# Side-chain changes at the interface of a nanobody and a nucleotidyl transferase domain

The target was a polymerase nucleotidyl transferase domain-containing protein from Actinomycetes.

Target sequence: MTIDFDTLMPQLRALCEKYDVVELSVFGSVARGSDGPDSDVDLLYLLKPDTQIGLEFFGFQEELEDLLGRKVDVVPKKYLHWFIRDAVLAEAKDLHVAA

Starting nanobody, numbered sequentially rather than by an antibody scheme: QVQLQESGGGLVQAGGSLRLSCAASGSISSFNLMGWYRQAPGKLRELVAAILRNGMPVYADSVKGRFTISRDNAKNTVYLQMNSLKAEDTAVYYCNAEAYYPDGVEEYWGQGTQVTVSS

Computed backbone of the complex, before any changes:
């Protein structure tokens, strides 16, 4: 069953705002449309500049899992190794971009 | 508290194959990125291949088509299958692992394993 991001978009936006996430993208098998029902959801995120990060940020992954009904793997765009960055960005699809 | 242990290096004739393994142990059970670097005498250390947790691989141009990186997340282990080996592949091969956090990256290195390709 494909995840219906359009239906979930208001809740995704609210989570991104709660955690100071200014960009959220999906990549991997879900972005390619080749995911199975048990596939993890690979998410690439970017934080607002100079965000103070506390232990509460680890709740972002848990809340995303609750919303999507799937396990997620959250990857910070800022620290993505340059060697693999182009491959990830080539398949990534934006879910949220703040103004 | 994190230890990377390489194995599988050795001496092989040109055209031959080797399979490197790197098992991670300690406080981190899964890494976002695992990979292999190599360093030949008198040269700079260079990236050979890397693989994300989801299995997406990338390779240096010099090894594409000959080397295959893979990982077993349950065993916290990364592999490098090296085929059609050439003398220029002779180097110490180092395992590398990166754990990503919202505020940074933790990077770990193995001690290296020698690969020697005789002509």
């Amino acid at each position: 069953m494909t995840i219906d991001f359009d239906t979930l978009m208001p809740q995704l936006r609210a989570l991104c705002e709660k955690y100071d996430v200014v960009e959220l993208s999906v990549f991997g098998s879900v972005a390619r449309g080749s995911d199975g029902p048990d596939s993890d959801v690979d998410l690439l995120y970017l934080l607002k500049p100079d965000t103070q990060i506390g232990l509460e940020f680890f709740g972002f992954q848990e809340e995303l899992e609750d919303l999507l009904g799937r396990k997620v793997d959250v990857v910070p765009k800022k620290y993505l190794h340059w060697f693999i960055r182009d491959a990830v960005l080539a398949e990534a699809k934006d879910l949220h971009v703040a103004a | 508290q994190v230890q990377l242990q390489e194995s599988g290096g050795g001496l092989v004739q040109a055209g031959g194959s080797l399979r490197l393994s790197c098992a991670a142990s300690g406080s981190i059970s899964s890494f976002n990125l695992m990979g292999w670097y190599r360093q030949a005498p008198g040269k700079l250390r260079e990236l050979v291949a890397a693989i994300l947790r989801n299995g997406m691989p990338v390779y240096a141009d010099s090894v594409k088509g000959r080397f295959t990186i893979s990982r077993d997340n349950a065993k916290n282990t990364v592999y490098l299958q090296m085929n059609s080996l050439k003398a220029e592949d002779t180097a110490v091969y180092y395992c590398n692992a990166e754990a990503y956090y919202p505020d940074g990256v933790e990077e770990y290195w193995g001690q290296g394993t020698q690969v020697t390709v005789s002509s």

All structures and binding outcomes described here were computational predictions, and none was measured experimentally.

## 1. E98Q and A99T

The first step altered the binder's CDR3, where E98 grazed target H81 and A99 made no lasting contact. The variant ranked lower than the starting design. Neither Q98 nor T99 added a contact, and binder Y100 lost its hydrogen bond to the backbone of target H81, suggesting that the mutations had shifted the loop.

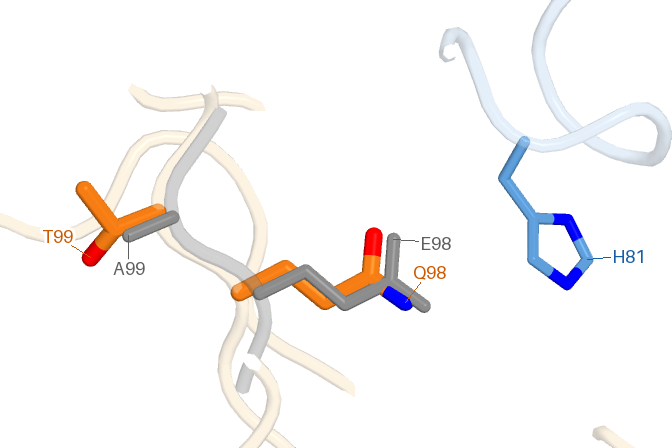
E98Q and A99T near target H81, with old side chains in gray, new ones in orange and target residues in blue. Here and below, any dashes link polar atoms that lie close in one sampled model; the text follows the consensus of the predictions, so the two can differ.

## 2. L33H and R53K

Binder L33 in CDR1 lay against target H81 and I84, while R53 in CDR2 packed against target D73 and formed a salt bridge with it. Predicted affinity was far lower than at the start. H33 kept the leucine's partners, and K53 kept the salt bridge without the packing. That loss, or placing a polar ring against I84, may have outweighed new contacts from binder A50 and E98.

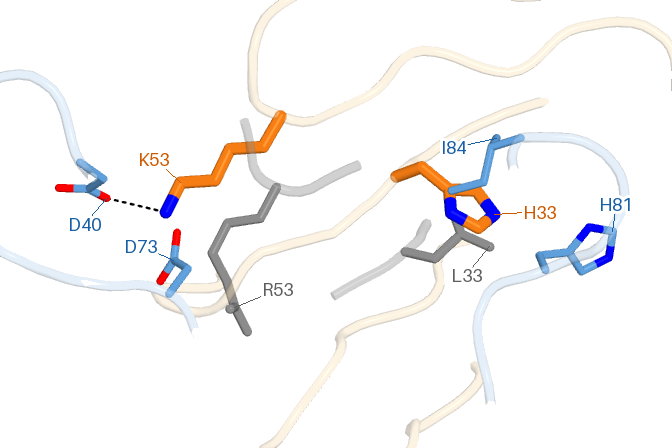
L33H and R53K with target D73, H81 and I84.

## 3. L52F and G104N

L52 in the binder's CDR2 rested on target I84, and G104 in CDR3 brushed target Y79. This variant was a much poorer predicted binder than the starting design. F52 additionally reached target V75, L80 and V88, while N104 stayed peripheral. However, target H81 lost its packing with binder L33 and its hydrogen bonds with binder Y37 and Y100, perhaps because the bulkier ring displaced the nanobody.

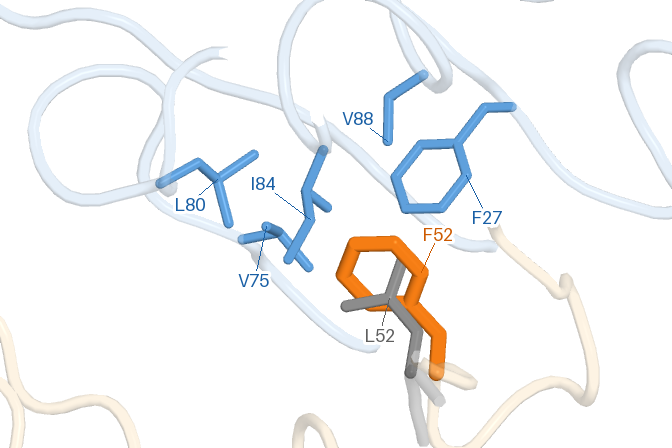
L52F among target V75, L80, I84 and V88.

## 4. N32E and P102W

Binder N32 in CDR1 only skimmed target D73, V74 and V75, whereas P102 in CDR3 sat against target I53 and F57. The pair ranked higher and was carried forward as the best design so far. W102 covered target L47, G54 and F57, and E32 packed against target V75 despite lying near the like charge of D73. A broad ring plausibly suited the hydrophobic patch around F57, although either mutation could have contributed.

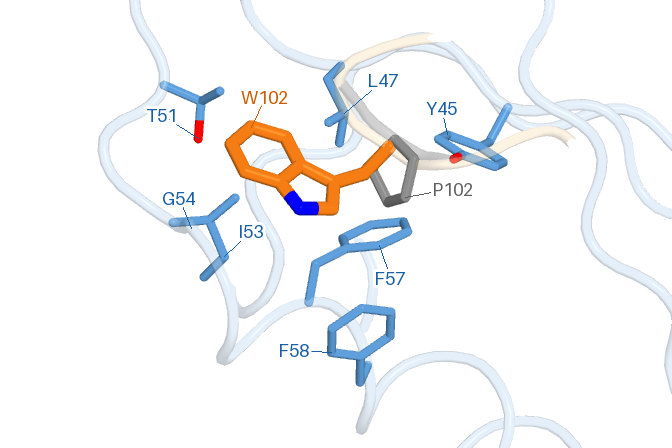
P102W beside target L47, I53, G54 and F57.

## 5. W102L and D103I

This step replaced the new tryptophan, which contacted target L47, G54 and F57, and binder D103, whose backbone hydrogen-bonded to target Y79. The result ranked far below the best design so far. L102 retained the same partners and I103 the same backbone bond, so the contacts did not explain the drop.

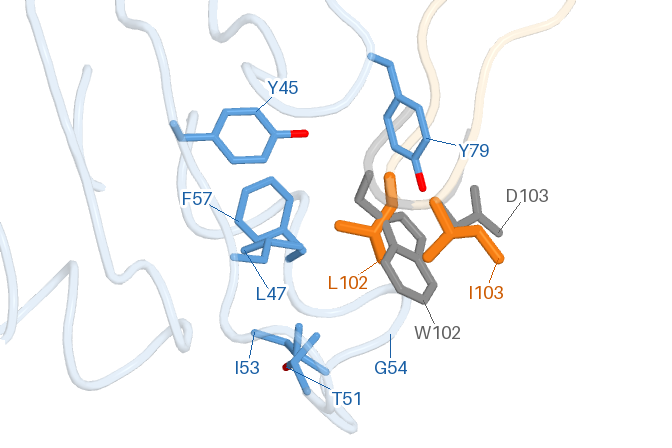
W102L and D103I with target L47, G54, F57 and Y79.

## 6. E32H and W102P

Binder E32, against target V75 and close to D73, became histidine, while W102, on target L47, G54 and F57, reverted to proline. Predicted affinity was lower. H32 made only glancing contacts, and P102 returned to target I53 and F57. Any relief of charge repulsion apparently failed to offset the packing given up at the two positions.

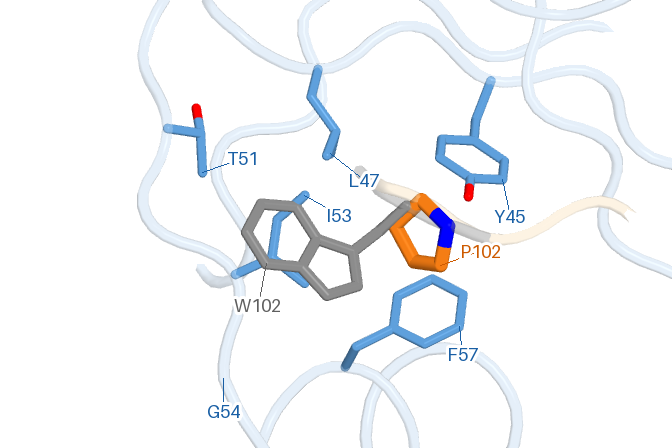
W102P beside target L47, I53, G54 and F57.

## 7. M56F and Y59I

In the binder's CDR2, M56 lay along A87, V88 and E91 of a target helix, and Y59 grazed target F83. The mutations produced a poorer predicted binder. F56 retained only A87, while I59 remained marginal. A flexible methionine probably followed the helix surface better than a rigid ring could.

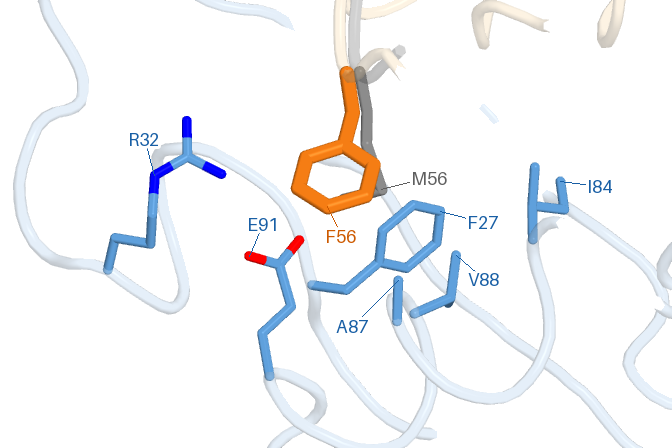
M56F near target A87, V88 and E91.

## 8. M56F and W102P

The same mutation of binder M56, which touched target A87, V88 and E91, was next combined with removal of the tryptophan from target L47, G54 and F57. This design ranked far lower than the best so far. Again F56 reached only A87, and P102 settled on target I53 and F57. The large drop was consistent with losses accumulating at separate patches.

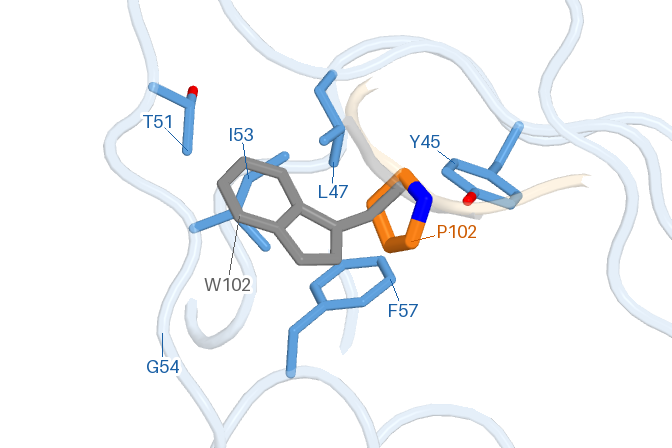
W102P with target L47, I53, G54 and F57.

## 9. E32H and E98Y

Two binder glutamates were replaced: E32, which packed against target V75 near D73, and E98, which scarcely met target H81. Predicted affinity came out much lower. Y98 packed against H81 and hydrogen-bonded to it, but H32 barely reached V75, and binder Y100 exchanged its packing on target L80 for contacts with Y79. The gain at H81 may have come at the cost of Y100's position.

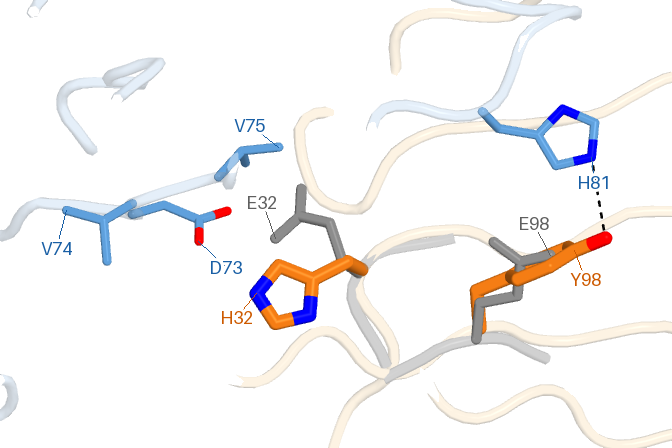
E32H and E98Y with target D73, V74, V75 and H81.

## 10. V58Y and E98S

Binder V58 in CDR2 sat on target F83 and I84, and E98 lay at the edge of target H81. The variant ranked lower. Y58 extended to target A87, which binder M56 ceased to pack against, and S98 had no stable partner. Binder Y100 again left target L80. New polar contacts with target Y45, K78 and Y79 seemingly did not compensate for the disturbed packing.

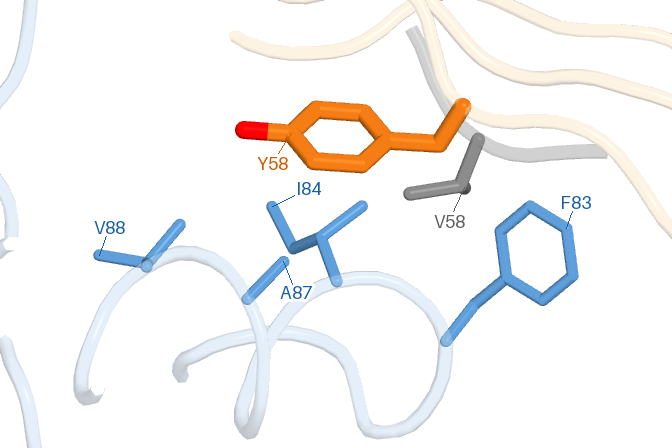
V58Y beside target F83, I84 and A87.

## 11. V58W and E98H

The same binder positions, V58 on target F83 and I84 and E98 just touching H81, now both received rings. The outcome was a far poorer predicted binder. W58 packed against F83 and hydrogen-bonded to its backbone but lost I84, while H98 pressed against H81. Binder Y37 lost its hydrogen bond to H81, and M56 lost target A87 and E91, suggesting that the added bulk unseated neighbouring contacts.

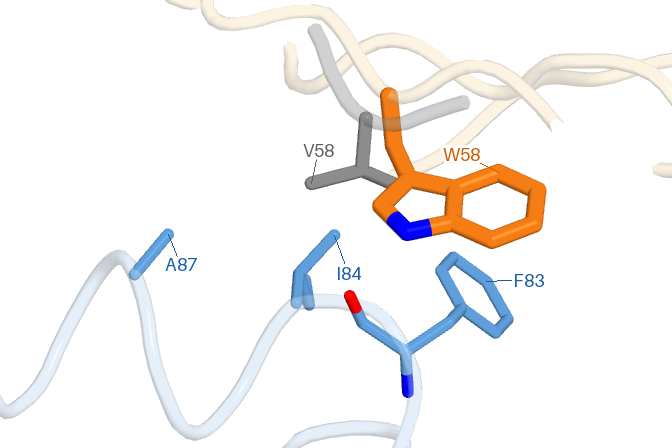
V58W beside target F83, I84 and A87.

## 12. N54R and G104E

N54 in the binder's CDR2 packed against target D42 and hydrogen-bonded to it, while G104 lightly touched target Y79. The design ranked far lower. No reliable binding arrangement was predicted, so new contacts could not be assigned. Although arginine complements aspartate in charge, it may have been too long here, or CDR3 may have needed the backbone freedom of glycine.

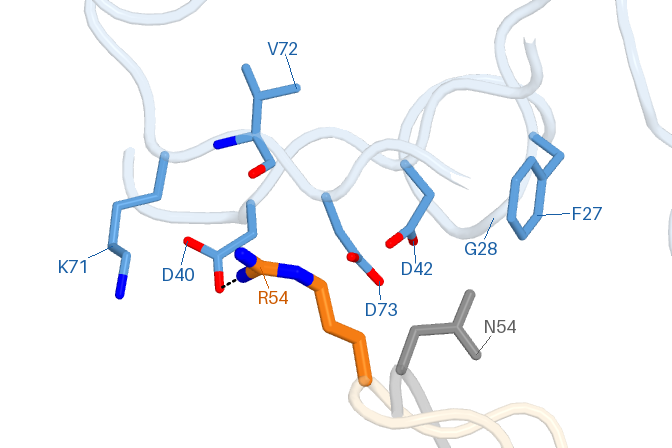
N54R near target D40, D42 and D73.

## 13. Y59L and W102Y

Still in the design from step 4, binder Y59 brushed target F83, and W102 lay on target L47, G54 and F57. With both mutated, predicted affinity was higher, and this became the best design so far. Y102 kept the tryptophan's partners, added target F58 and hydrogen-bonded to the backbone of G54. Because L59 stayed marginal, tyrosine's combination of aromatic packing and hydrogen bonding was the likelier cause, though it was not tested alone.

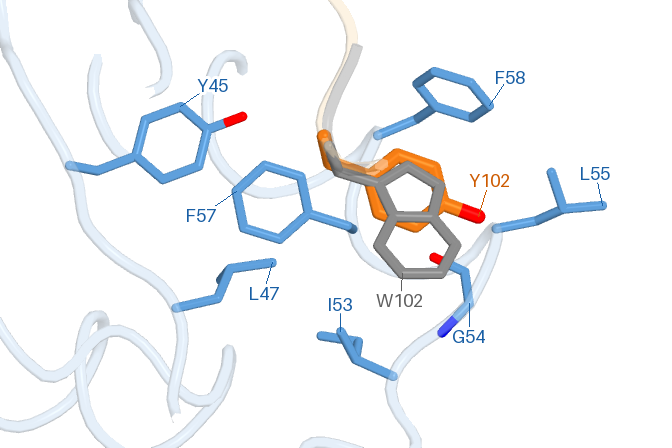
W102Y with target L47, G54, F57 and F58.

## 14. E32F and Y101H

Binder E32 still met target V75 near D73, and Y101 in CDR3 skimmed target Y45, P76 and Y79. The variant ranked far below the design from step 13. F32 packed against target F27 and V75, and H101 kept the same faint contacts. Binder A60 and Y100 gained contacts, but M56 lost target V88. That loss may have mattered, although the contacts gave no clear account of so large a drop.

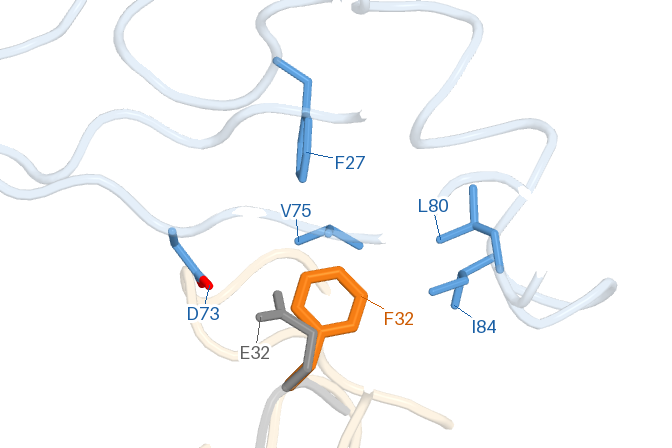
E32F among target F27, D73 and V75.

## 15. V58I and L59I

These conservative mutations affected binder V58, on target F83 and I84, and L59, which hardly reached F83. Together they gave a poorer predicted binder. Both isoleucines kept their predecessors' contacts, yet binder M56 lost target A87 and V88. As with tyrosine and tryptophan, enlarging position 58 may have nudged the methionine off its helix.

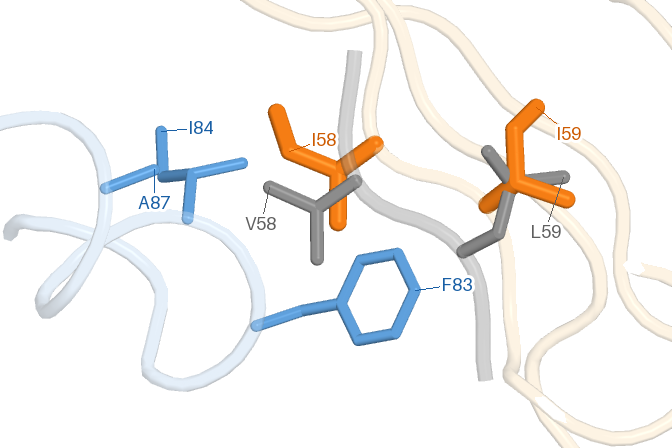
V58I and L59I with target F83, I84 and A87.

## 16. E32V and L33A

This step shortened adjacent side chains in the binder's CDR1: E32, beside target D73 and V75, and L33, against target H81 and I84. Predicted affinity was far lower, and the nanobody could not be placed on the target with confidence. Trimming the leucine might have removed hydrophobic support, but there were no dependable contacts to confirm this.

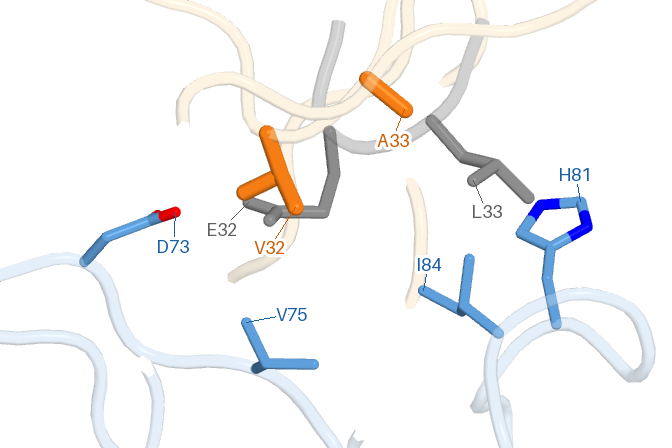
E32V and L33A near target D73, V75, H81 and I84.

## 17. E32Y and L59F

Aromatic residues replaced binder E32, which lay on target V75 close to D73, and L59, at the fringe of target F83. The design ranked much lower. Y32 kept V75, F59 remained peripheral, and binder M56 lost target E91. The rings may have shifted the binder, but these modest changes left the size of the drop largely unexplained.

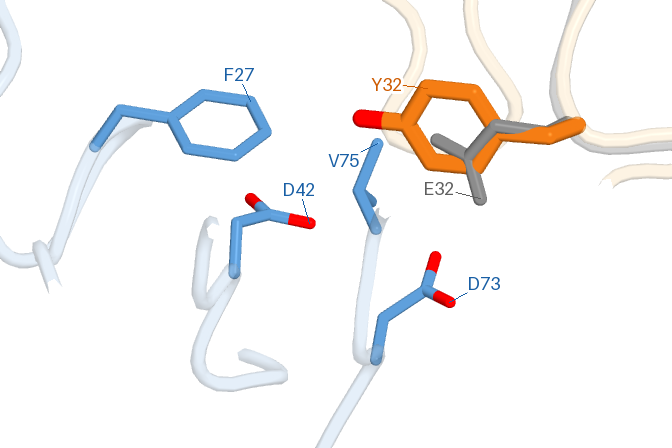
E32Y near target F27, D73 and V75.

## 18. Y101V and D103A

In the binder's CDR3, Y101 grazed target Y45, P76 and Y79, and the backbone of D103 hydrogen-bonded to Y79. Mutating them gave a much poorer predicted binder. V101 made no persistent contact, and A103 lost the hydrogen bond. Binder Y100 also lost target L80 and its bond to the H81 backbone, and Y102 lost target L47. The replaced residues therefore probably helped hold the loop in shape.

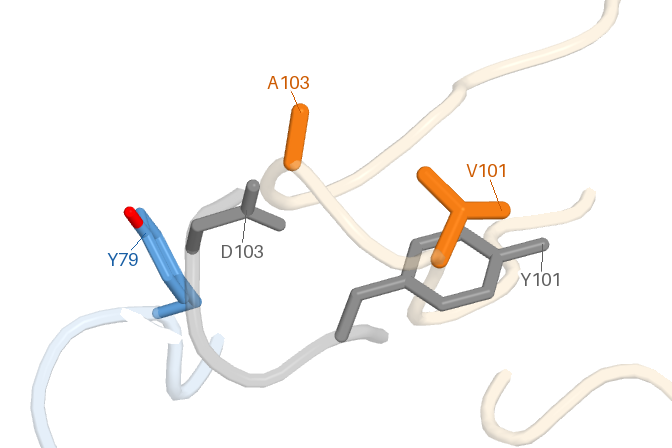
Y101V and D103A beside target Y79.

## The final design and what the predictions favored

The best design overall came from step 13 and carried N32E, Y59L and P102Y relative to the start. It ranked far higher than the starting nanobody, and its interface was predicted with confidence.

Final sequence: QVQLQESGGGLVQAGGSLRLSCAASGSISSFELMGWYRQAPGKLRELVAAILRNGMPVLADSVKGRFTISRDNAKNTVYLQMNSLKAEDTAVYYCNAEAYYYDGVEEYWGQGTQVTVSS

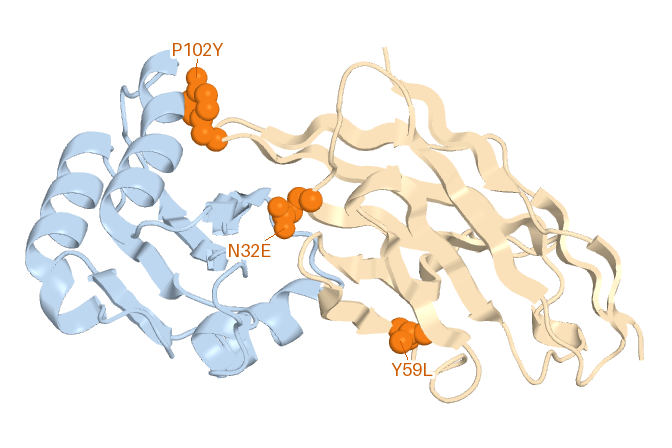
The final complex, with the target in pale blue, the binder in pale orange and side chains differing from the start as orange spheres.

The predictions favored an aromatic residue at binder position 102, with tyrosine covering target L47, F57 and F58 and bonding to the G54 backbone. Elsewhere in CDR3, Y100 lay on target V75, P76 and L80, while D103 and V105 engaged target Y79. Glutamate was retained at binder position 32 despite the nearby target D73, as every variant replacing it ranked lower.

Along target residues 81 to 91, the favored binder side chains were aliphatic and of moderate size: L33, L52, V58 and a flexible M56. Framework L47 and Y37 supported them at target F83 and H81, respectively. The target's acidic D42 and D73 were met by a short amide, N54, and a cationic arginine, R53.

The predictions disfavored extra bulk at binder positions 52, 56 and 58, replacement of L33 or E98, and smaller side chains at 101 and 103 together. Since mutations came in pairs, these preferences remained inferences. Across the steps, added contacts did not raise predicted affinity when they coincided with losses at binder Y37, M56 or Y100.